This tutorial follows a small designed protein, the binder, against an ACT domain-containing protein from Bradyrhizobium sp. AS23.2, the target.

Target sequence: MADKELELNGAVANAIDGAVRLLGDIERFGLRLASLRLQASEGAAAEIFVSLAVPADCDPEQLRSRFARHCAVLSLRLDRVALQ

Starting binder sequence: MRRLRSRRNFLRPPRADGRPPFTFEMNFRNAPPGDREEAESLFDRFIEAAELPPDFVRLLRALFSFLRRRRTPPARGALRRLAEIIEEYRRRRR

Here is the predicted structure of the unmutated complex.
């Protein structure tokens, strides 16, 4: 059974702390992390790019919406869904 | 974007809330299989020796939790790359 790969792009209020909180949710949902990129300009906020491997029957938009509810996540967009 | 930031900030040590611009990236897609116990021991020794800022330690521990709990064990190459990124960060601080 092929997994999906989801690519999420967003911003977090505090670069490191926001990333840690997002990773905690991903772990809580039992998902597999494929990659993380964190890009901070000047200041505390940062762009975050996350790729996840999730089961093929997972609803990507529901995951995005759940992750976006955390107060440290300023925005989160589902950029790509691909079968592996 | 690197041009604009590297010229302005390269001489300043980071502060907790005034951290200079950075990019942190890890990719686990094609990491080769590795010895989980060896990788865990190497990671613990590295964290202890590196004297990283506490928020970086929290990030690295969160990432390592994914490596440890997955069917694909952490690759020695991925840990080595992580160590290289951290060493580069330390050099920029000092």
């Amino acid at each position: 059974m092929a997994d999906k790969e989801l690519e999420l792009n967003g911003a977090v209020a505090n670069a490191i702390d926001g990333a840690v909180r997002l990773l905690g949710d991903i772990e809580r949902f039992g998902l597999r992390l494929a990659s993380l990129r964190l890009q901070a300009s000047e200041g505390a906020a940062a762009e975050i790019f996350v790729s996840l491997a999730v089961p093929a029957d997972c609803d990507p938009e529901q995951l995005r919406s759940r992750f976006a509810r955390h107060c440290a996540v300023l925005s989160l967009r589902l950029d790509r869904v691909a079968l592996q | 974007m690197r041009r604009l930031r590297s010229r302005r900030n390269f001489l300043r040590p980071p502060r907790a809330d005034g951290r200079p611009p950075f990019t942190f990236e890890m990719n686990f897609r094609n990491a080769p299989p590795g010895d989980r116990e060896e990788a865990e021991s190497l990671f613990d020794r590295f964290i202890e020796a590196a004297e990283l800022p506490p928020d970086f330690v929290r990030l690295l521990r969160a990432l390592f939790s994914f490596l440890r709990r997955r069917r694909t064990p952490p690759a020695r190459g991925a840990l080595r790359r992580l160590a290289e990124i951290i060493e580069e960060y330390r050099r920029r601080r000092r």

Every structure and every binding outcome below is computed by a model, not measured in an experiment.

## F24->L and R69->D

The first variant changes F24, in the binder's second strand, and R69, in its second helix. With F24->L and R69->D, the binder is expected to bind more tightly than the starting design. F24 packs against the target's L36 and pairs through its backbone with L38. L24 keeps the backbone hydrogen bond but loses the packing on L36. R69 forms a salt bridge with the target's E27, while D69 only grazes L31. These losses don't explain the predicted gain, and the two mutations can't be separated. Both carry forward in the best design so far.

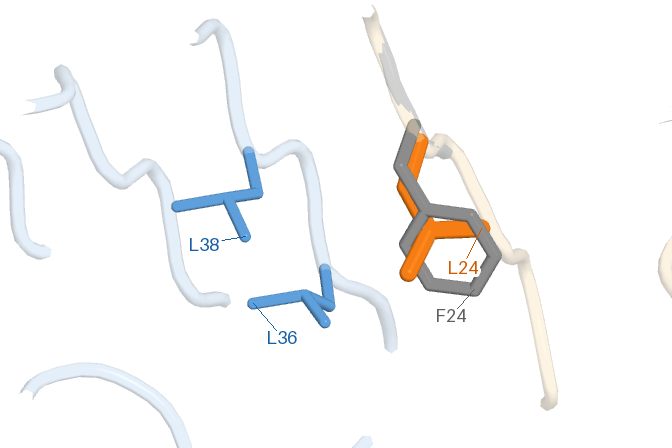
F24->L beside the target's L36 and L38, with the old side chain in gray, the new one in orange and the target's residues in blue. Dashes in these pictures mark polar contacts in a single prediction; some don't hold up in repeat predictions, and the text doesn't count them.

## T23->F and S65->H

This variant changes T23, in strand 2 next to L24, and S65, in helix 2. For this binder, T23->F and S65->H are together predicted to hinder binding. T23 lies lightly against the target's R37, L38 and Q39, and F23 packs more firmly on R37 and Q39. S65 has only slight contact with the target's E27, whereas H65 packs on it and hydrogen-bonds to it. Both positions gain contacts, so the contacts don't explain the predicted loss. Neither mutation is kept.

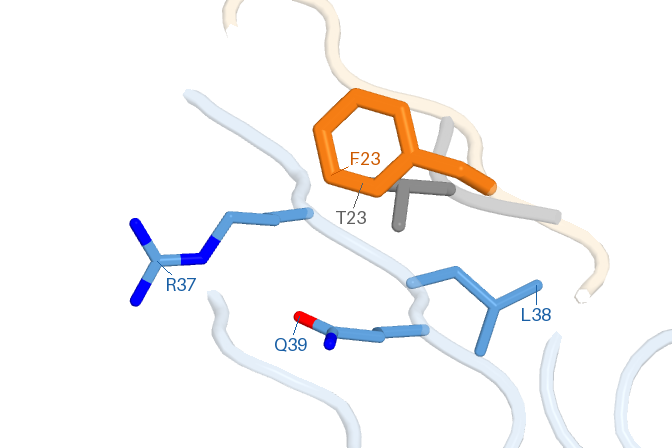
T23->F beside the target's R37, L38 and Q39.

## F66->Y and P74->E

Here the mutations are at F66, in helix 2, and P74, in helix 3. With F66->Y and P74->E, the binder likely ranks far above the best design so far. F66 packs on the target's L23, I26, E27 and L33. Y66 keeps all of these except L23, and its side chain adds hydrogen bonds to the backbone of L31 and L33. Position 74 has no steady target contact before or after. Elsewhere, the binder's P20 now packs on the target's A40 and S41. A likely reason is that tyrosine keeps the aromatic ring while adding a polar hydroxyl, though P74->E may contribute too. Both mutations carry forward.

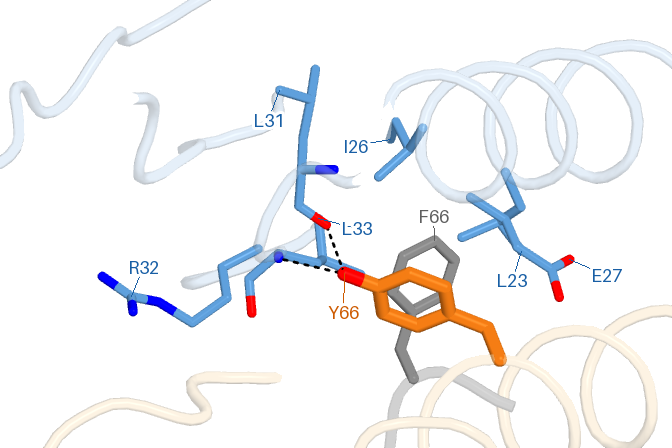
F66->Y beside the target's L23, I26, E27, L31, R32 and L33.

## R5->A and A62->E

The next variant changes R5, in a loop near the binder's start, and A62, in helix 2. With R5->A and A62->E, the binder is expected to bind far less tightly. In the best design so far, R5 sits close to the target's R37, which has the same charge, and A62 packs on V20. The model finds no reliable placement for the variant, so its contacts can't be read. One plausible reason is that glutamate, larger and charged, suits the greasy surface of V20 poorly. R5->A changes at the same time, so the blame stays shared, and both mutations are dropped.

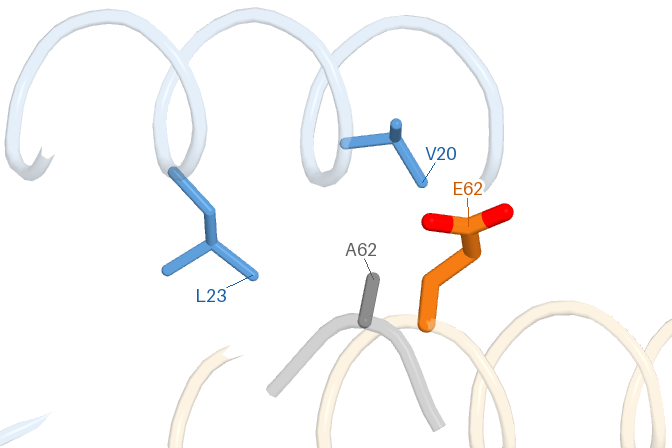
A62->E beside the target's V20 and L23.

## S65->D and D69->R

This variant changes two helix 2 positions again, and returns residue 69 to arginine. For this binder, S65->D and D69->R are together predicted to help binding. D69 sits near the target's E27, negative beside negative, while R69 forms a salt bridge with it. Position 65 has no steady target contact either way. The binder's L59 also regains its packing on I16, while a salt bridge from R15 to the target's E42 is lost. Replacing a like charge with an opposite one is a probable reason for the gain, although S65->D is not tested alone. Both mutations carry forward.

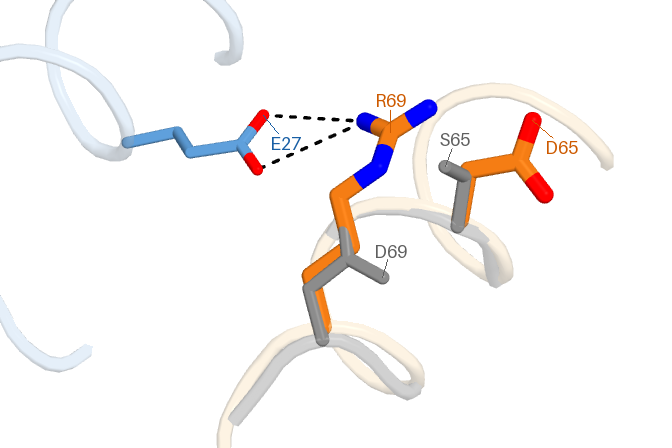
S65->D and D69->R beside the target's E27.

## T23->H and M26->I

Both mutations fall in strand 2, which runs along the target's strand residues. With T23->H and M26->I, the binder likely ranks far below the best design so far. T23 only brushes the target's L38 and Q39, while H23 packs on R37 and Q39. I26 keeps the backbone hydrogen bond that M26 makes with L36. Nearby, the binder's N27 gains packing on S35, and F22 loses its packing on A15. These modest shifts don't account for so large a predicted drop. The best design so far stays unchanged.

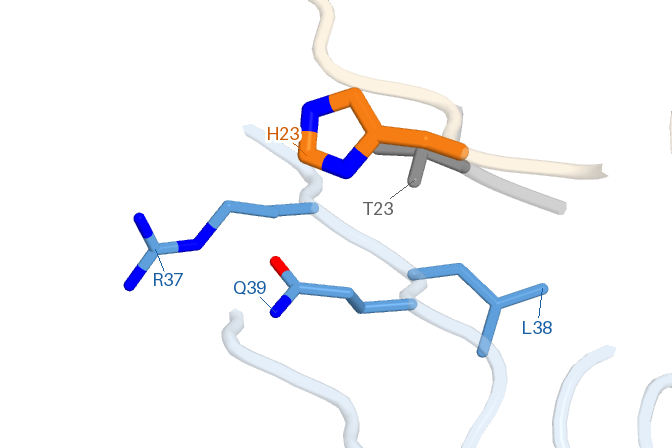
T23->H beside the target's R37, L38 and Q39.

## F22->L and T23->H

T23->H returns, now paired with a mutation at F22, its neighbor in strand 2. With F22->L and T23->H, the binder is expected to bind far less tightly. F22 packs on the target's A15, I16, L38 and A40, and its backbone bonds with A40. L22 keeps only the backbone bond. H23 gains packing on Q39 and a hydrogen bond to it, but P20 loses its hold on A40 and S41. Leucine is smaller than phenylalanine and probably fills this greasy site less well. The variant is set aside.

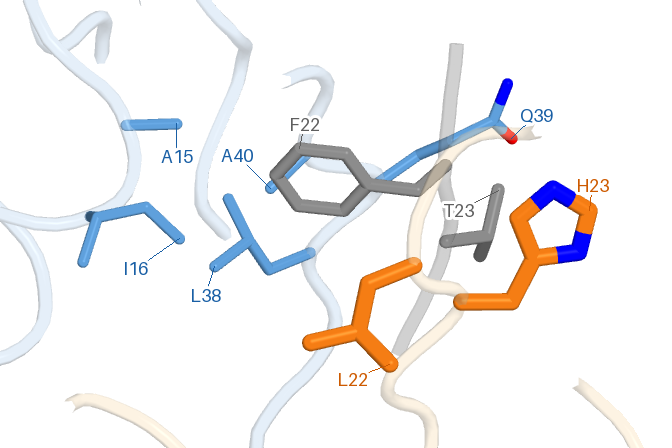
F22->L and T23->H beside the target's A15, I16, L38, Q39 and A40.

## F22->L and F56->M

F22->L now comes with a mutation at F56, in helix 2. For this binder, F22->L and F56->M are together predicted to hinder binding badly. L22 keeps its backbone bond with the target's A40 and its packing on L38, but loses A15, I16 and the side-chain packing on A40. F56 packs on I16, while M56 has no steady target contact. P20 again loses A40 and S41. The likely reason is that two aromatic side chains give way to ones that cover I16 less well. The variant doesn't show how the cost divides between them, and neither is kept.

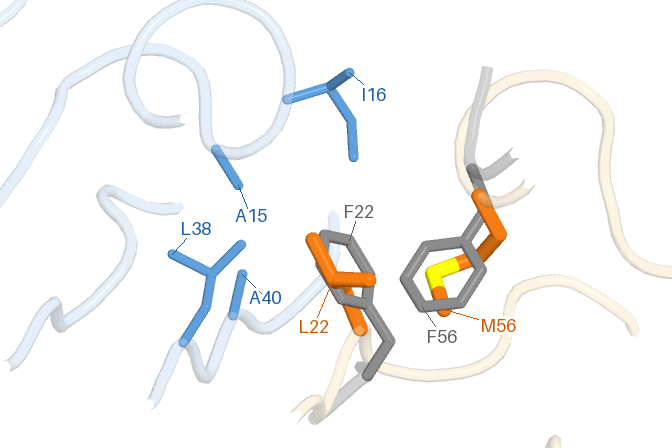
F22->L and F56->M beside the target's A15, I16, L38 and A40.

## T23->H and F56->M

This variant leaves F22 in place and combines two mutations already seen with other partners. With T23->H and F56->M, the binder likely ranks below the best design so far. H23 packs on the target's Q39, where T23 has only a light touch. M56 this time keeps the packing on I16. The binder's L63 also gains L36, and Y66 gains L23. Since the listed contacts hold or improve, they offer no explanation for the predicted loss. The best design so far remains in place.

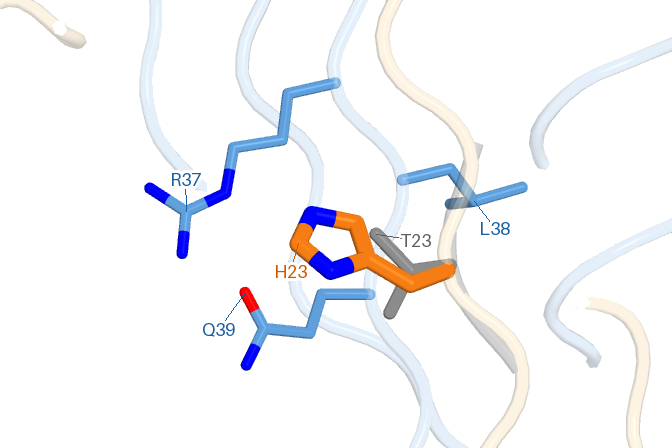
T23->H beside the target's R37, L38 and Q39.

## N27->D and I47->A

N27 lies near the end of strand 2, and I47 is in helix 1. With N27->D and I47->A, the binder is expected to bind less tightly. N27 lies lightly against the target's A34 and S35, and D27 does the same. Position 47 has no steady target contact with either side chain. Nothing at the interface accounts for the drop, and the pair leaves open which mutation matters. Neither is carried forward.

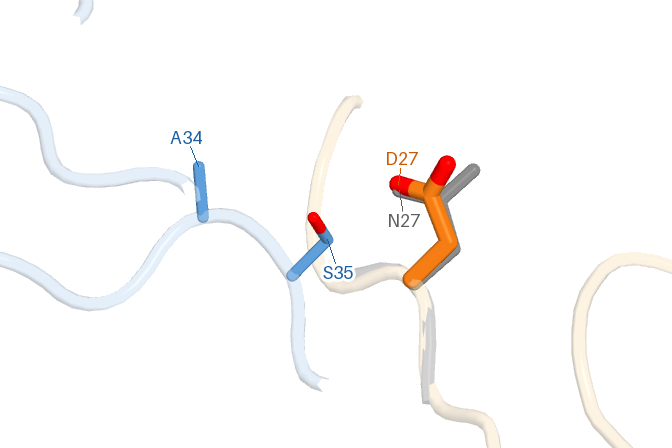
N27->D beside the target's A34 and S35.

## L4->R and F22->S

L4 is in the loop near the binder's start, and F22 is in strand 2. For this binder, L4->R and F22->S are together predicted to hinder binding badly. L4 only grazes the target's E7, and R4 has no steady contact. S22 keeps the backbone bond with A40 but loses all of F22's packing on A15, I16, L38 and A40. P20 also loses A40 and S41. Serine is small and polar, so it probably can't replace the greasy ring, though L4->R may add to the loss. The variant is dropped.

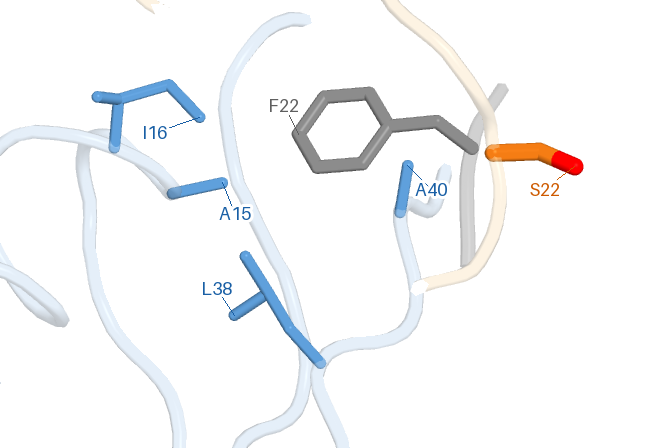
F22->S beside the target's A15, I16, L38 and A40.

## R58->E and Y66->W

Both mutations sit in helix 2. With R58->E and Y66->W, the binder likely ranks far below the best design so far. R58 forms a salt bridge with the target's D17. Y66 packs on I26, E27 and L33 and hydrogen-bonds to the backbone of L31 and L33. The variant has no placement the model can trust, so its new contacts are unknown. A probable factor is charge, since glutamate would bring a negative group toward the negative D17. The share due to Y66->W can't be told, and both residues stay as they were.

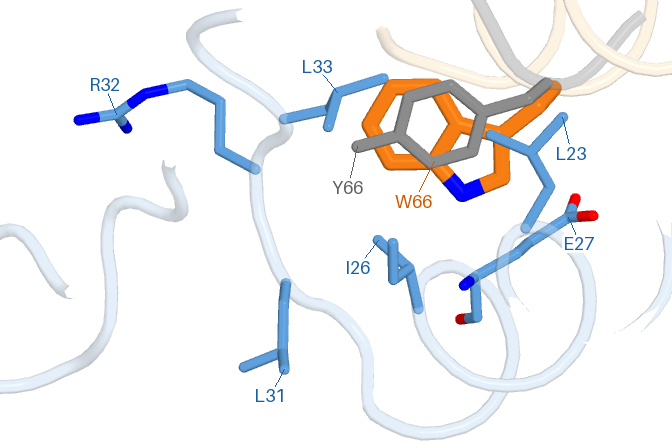
Y66->W, laid onto the earlier design's pose, beside the target's L23, I26, E27, L31, R32 and L33.

## R58->E and R70->Q

R58->E appears again, now with R70, in the loop after helix 2. With R58->E and R70->Q, the binder is expected to bind far less tightly. R58's salt bridge with the target's D17 disappears, and E58 has no steady contact. R70 lightly touches G30 and L31, and Q70 lightly touches E27 and L31. P20 loses A40 and S41 as well. Turning a positive charge negative opposite D17 is the likeliest reason, though R70->Q can't be ruled out. The variant isn't kept.

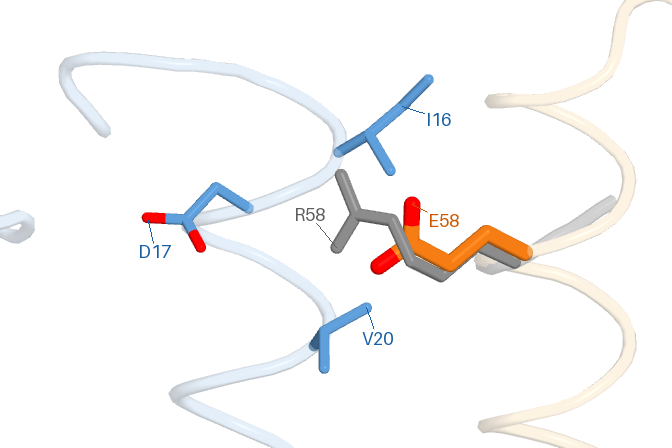
R58->E beside the target's I16, D17 and V20.

## F22->L and M26->I

This variant changes two strand 2 positions, each seen before with another partner. For this binder, F22->L and M26->I are together predicted to hinder binding badly. Both residues keep their backbone bonds, to the target's A40 and L36, but L22 loses F22's side-chain packing. The whole binder shifts: F56 moves onto A40 and S41, where P20 no longer packs. As before, leucine may be too small to fill the site and hold the arrangement. M26->I could share the blame, and the best design so far stands.

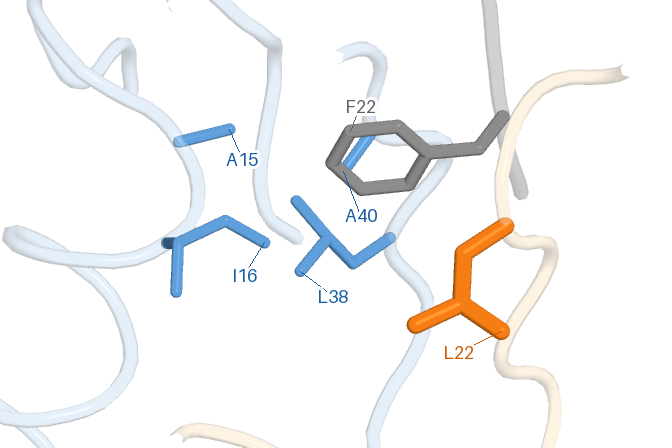
F22->L beside the target's A15, I16, L38 and A40.

## F56->L and R69->K

The mutations here are both in helix 2. With F56->L and R69->K, the binder likely ranks below the best design so far. F56 packs on the target's I16, while L56 only grazes it. K69 keeps the salt bridge with E27, as expected when one positive side chain replaces another. P20 loses A40 and S41. Leucine's smaller side chain probably covers I16 less fully, but the effect of R69->K isn't isolated. Neither mutation is adopted.

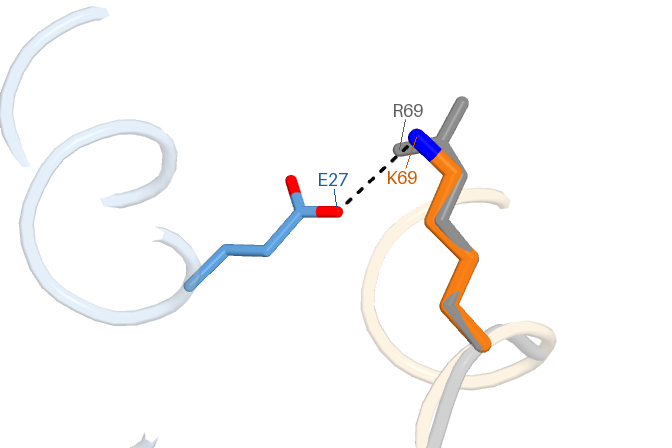
R69->K beside the target's E27.

## M26->V and N27->D

These neighbors sit together in strand 2. With M26->V and N27->D, the binder is expected to bind about as tightly as the best design so far. V26 keeps the backbone bond with the target's L36 and also packs on it. D27 packs on S35, where N27 has only a light touch. R70 gains a hydrogen bond to the backbone of L31, while F28 loses its packing on L33. The gains and the loss may roughly cancel. With no predicted advantage, the variant isn't carried forward.

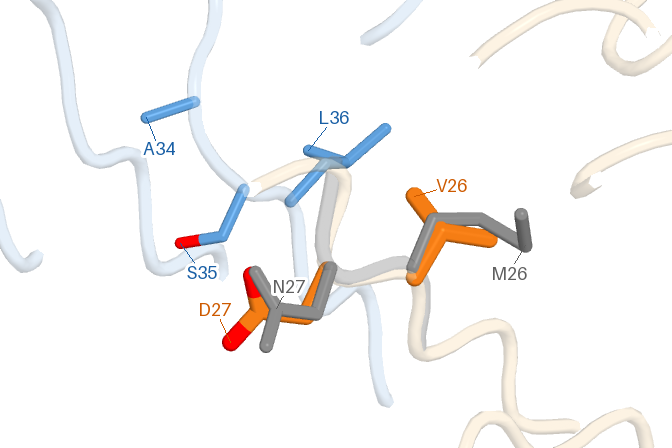
M26->V and N27->D beside the target's A34, S35 and L36.

## R5->N and D55->M

R5 is in the loop near the binder's start, and D55 is in helix 2. For this binder, R5->N and D55->M are together predicted to hinder binding badly. R5 grazes the target's E7, and N5 has no steady contact. D55 barely reaches I16, while M55 packs on A15, I16 and E42. Yet F22 loses A15, and P20 loses A40 and S41. The new greasy contacts may come at the expense of established ones, but the contacts don't settle the matter. Both mutations are dropped.

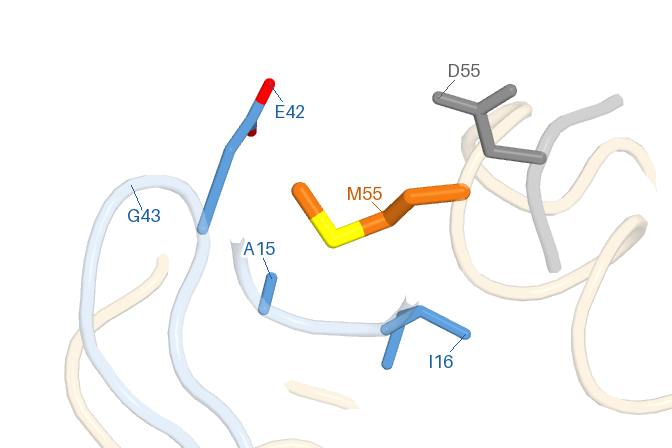
D55->M beside the target's A15, I16, E42 and G43.

## What this target wants from a binder

The overall best is the variant that introduces S65->D and D69->R. It also carries F24->L, F66->Y and P74->E, has its original arginine back at 69, and is predicted to bind far more tightly than the starting design.

Final binder sequence: MRRLRSRRNFLRPPRADGRPPFTLEMNFRNAPPGDREEAESLFDRFIEAAELPPDFVRLLRALFDYLRRRRTPEARGALRRLAEIIEEYRRRRR

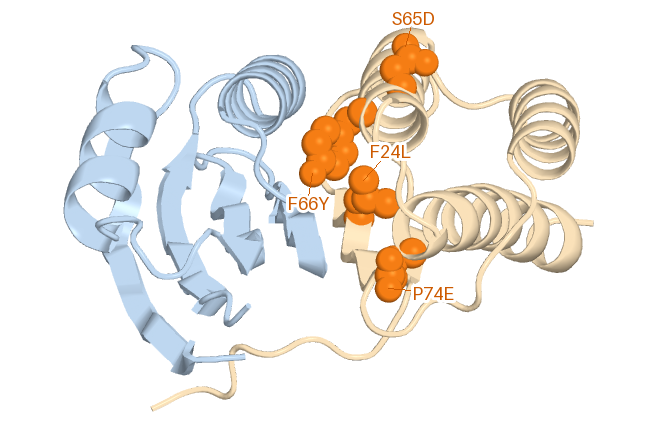
The whole final complex, with the target in pale blue, the binder in pale orange, and the side chains that differ from the start as orange spheres.

The predictions favor a large aromatic side chain at F22, set among the target's A15, I16, L38 and A40. Every variant with leucine or serine there falls far behind, always alongside a second mutation. F56, on I16, also appears best left aromatic, since methionine and leucine appear only in weaker variants.

Helix 2 needs charges that oppose the target's. A positive residue at 58 suits D17, and both variants with glutamate there drop sharply. At 69, arginine suits E27. Lysine keeps that salt bridge but is tested only with F56->L, and aspartate appears in an early improvement, so this preference is less certain. Y66 combines an aromatic ring with hydrogen bonds to the target's backbone, and the predictions favor keeping it. A62, against V20, is best kept small and uncharged, though glutamate is tried there only with R5->A.

Strand 2 pairs with the target through its backbone, but an intact backbone bond doesn't rescue a poor side chain. Leucine is acceptable at 24, and valine at 26 looks neutral alongside N27->D. Phenylalanine or histidine at 23 adds contacts without any predicted benefit. P20's packing on A40 and S41 is worth watching, because it is missing from many of the weaker variants. More contact alone, then, is not a reliable guide: the predictions favor greasy aromatics on the greasy patch, opposite charges facing D17 and E27, and caution with any mutation that disturbs either.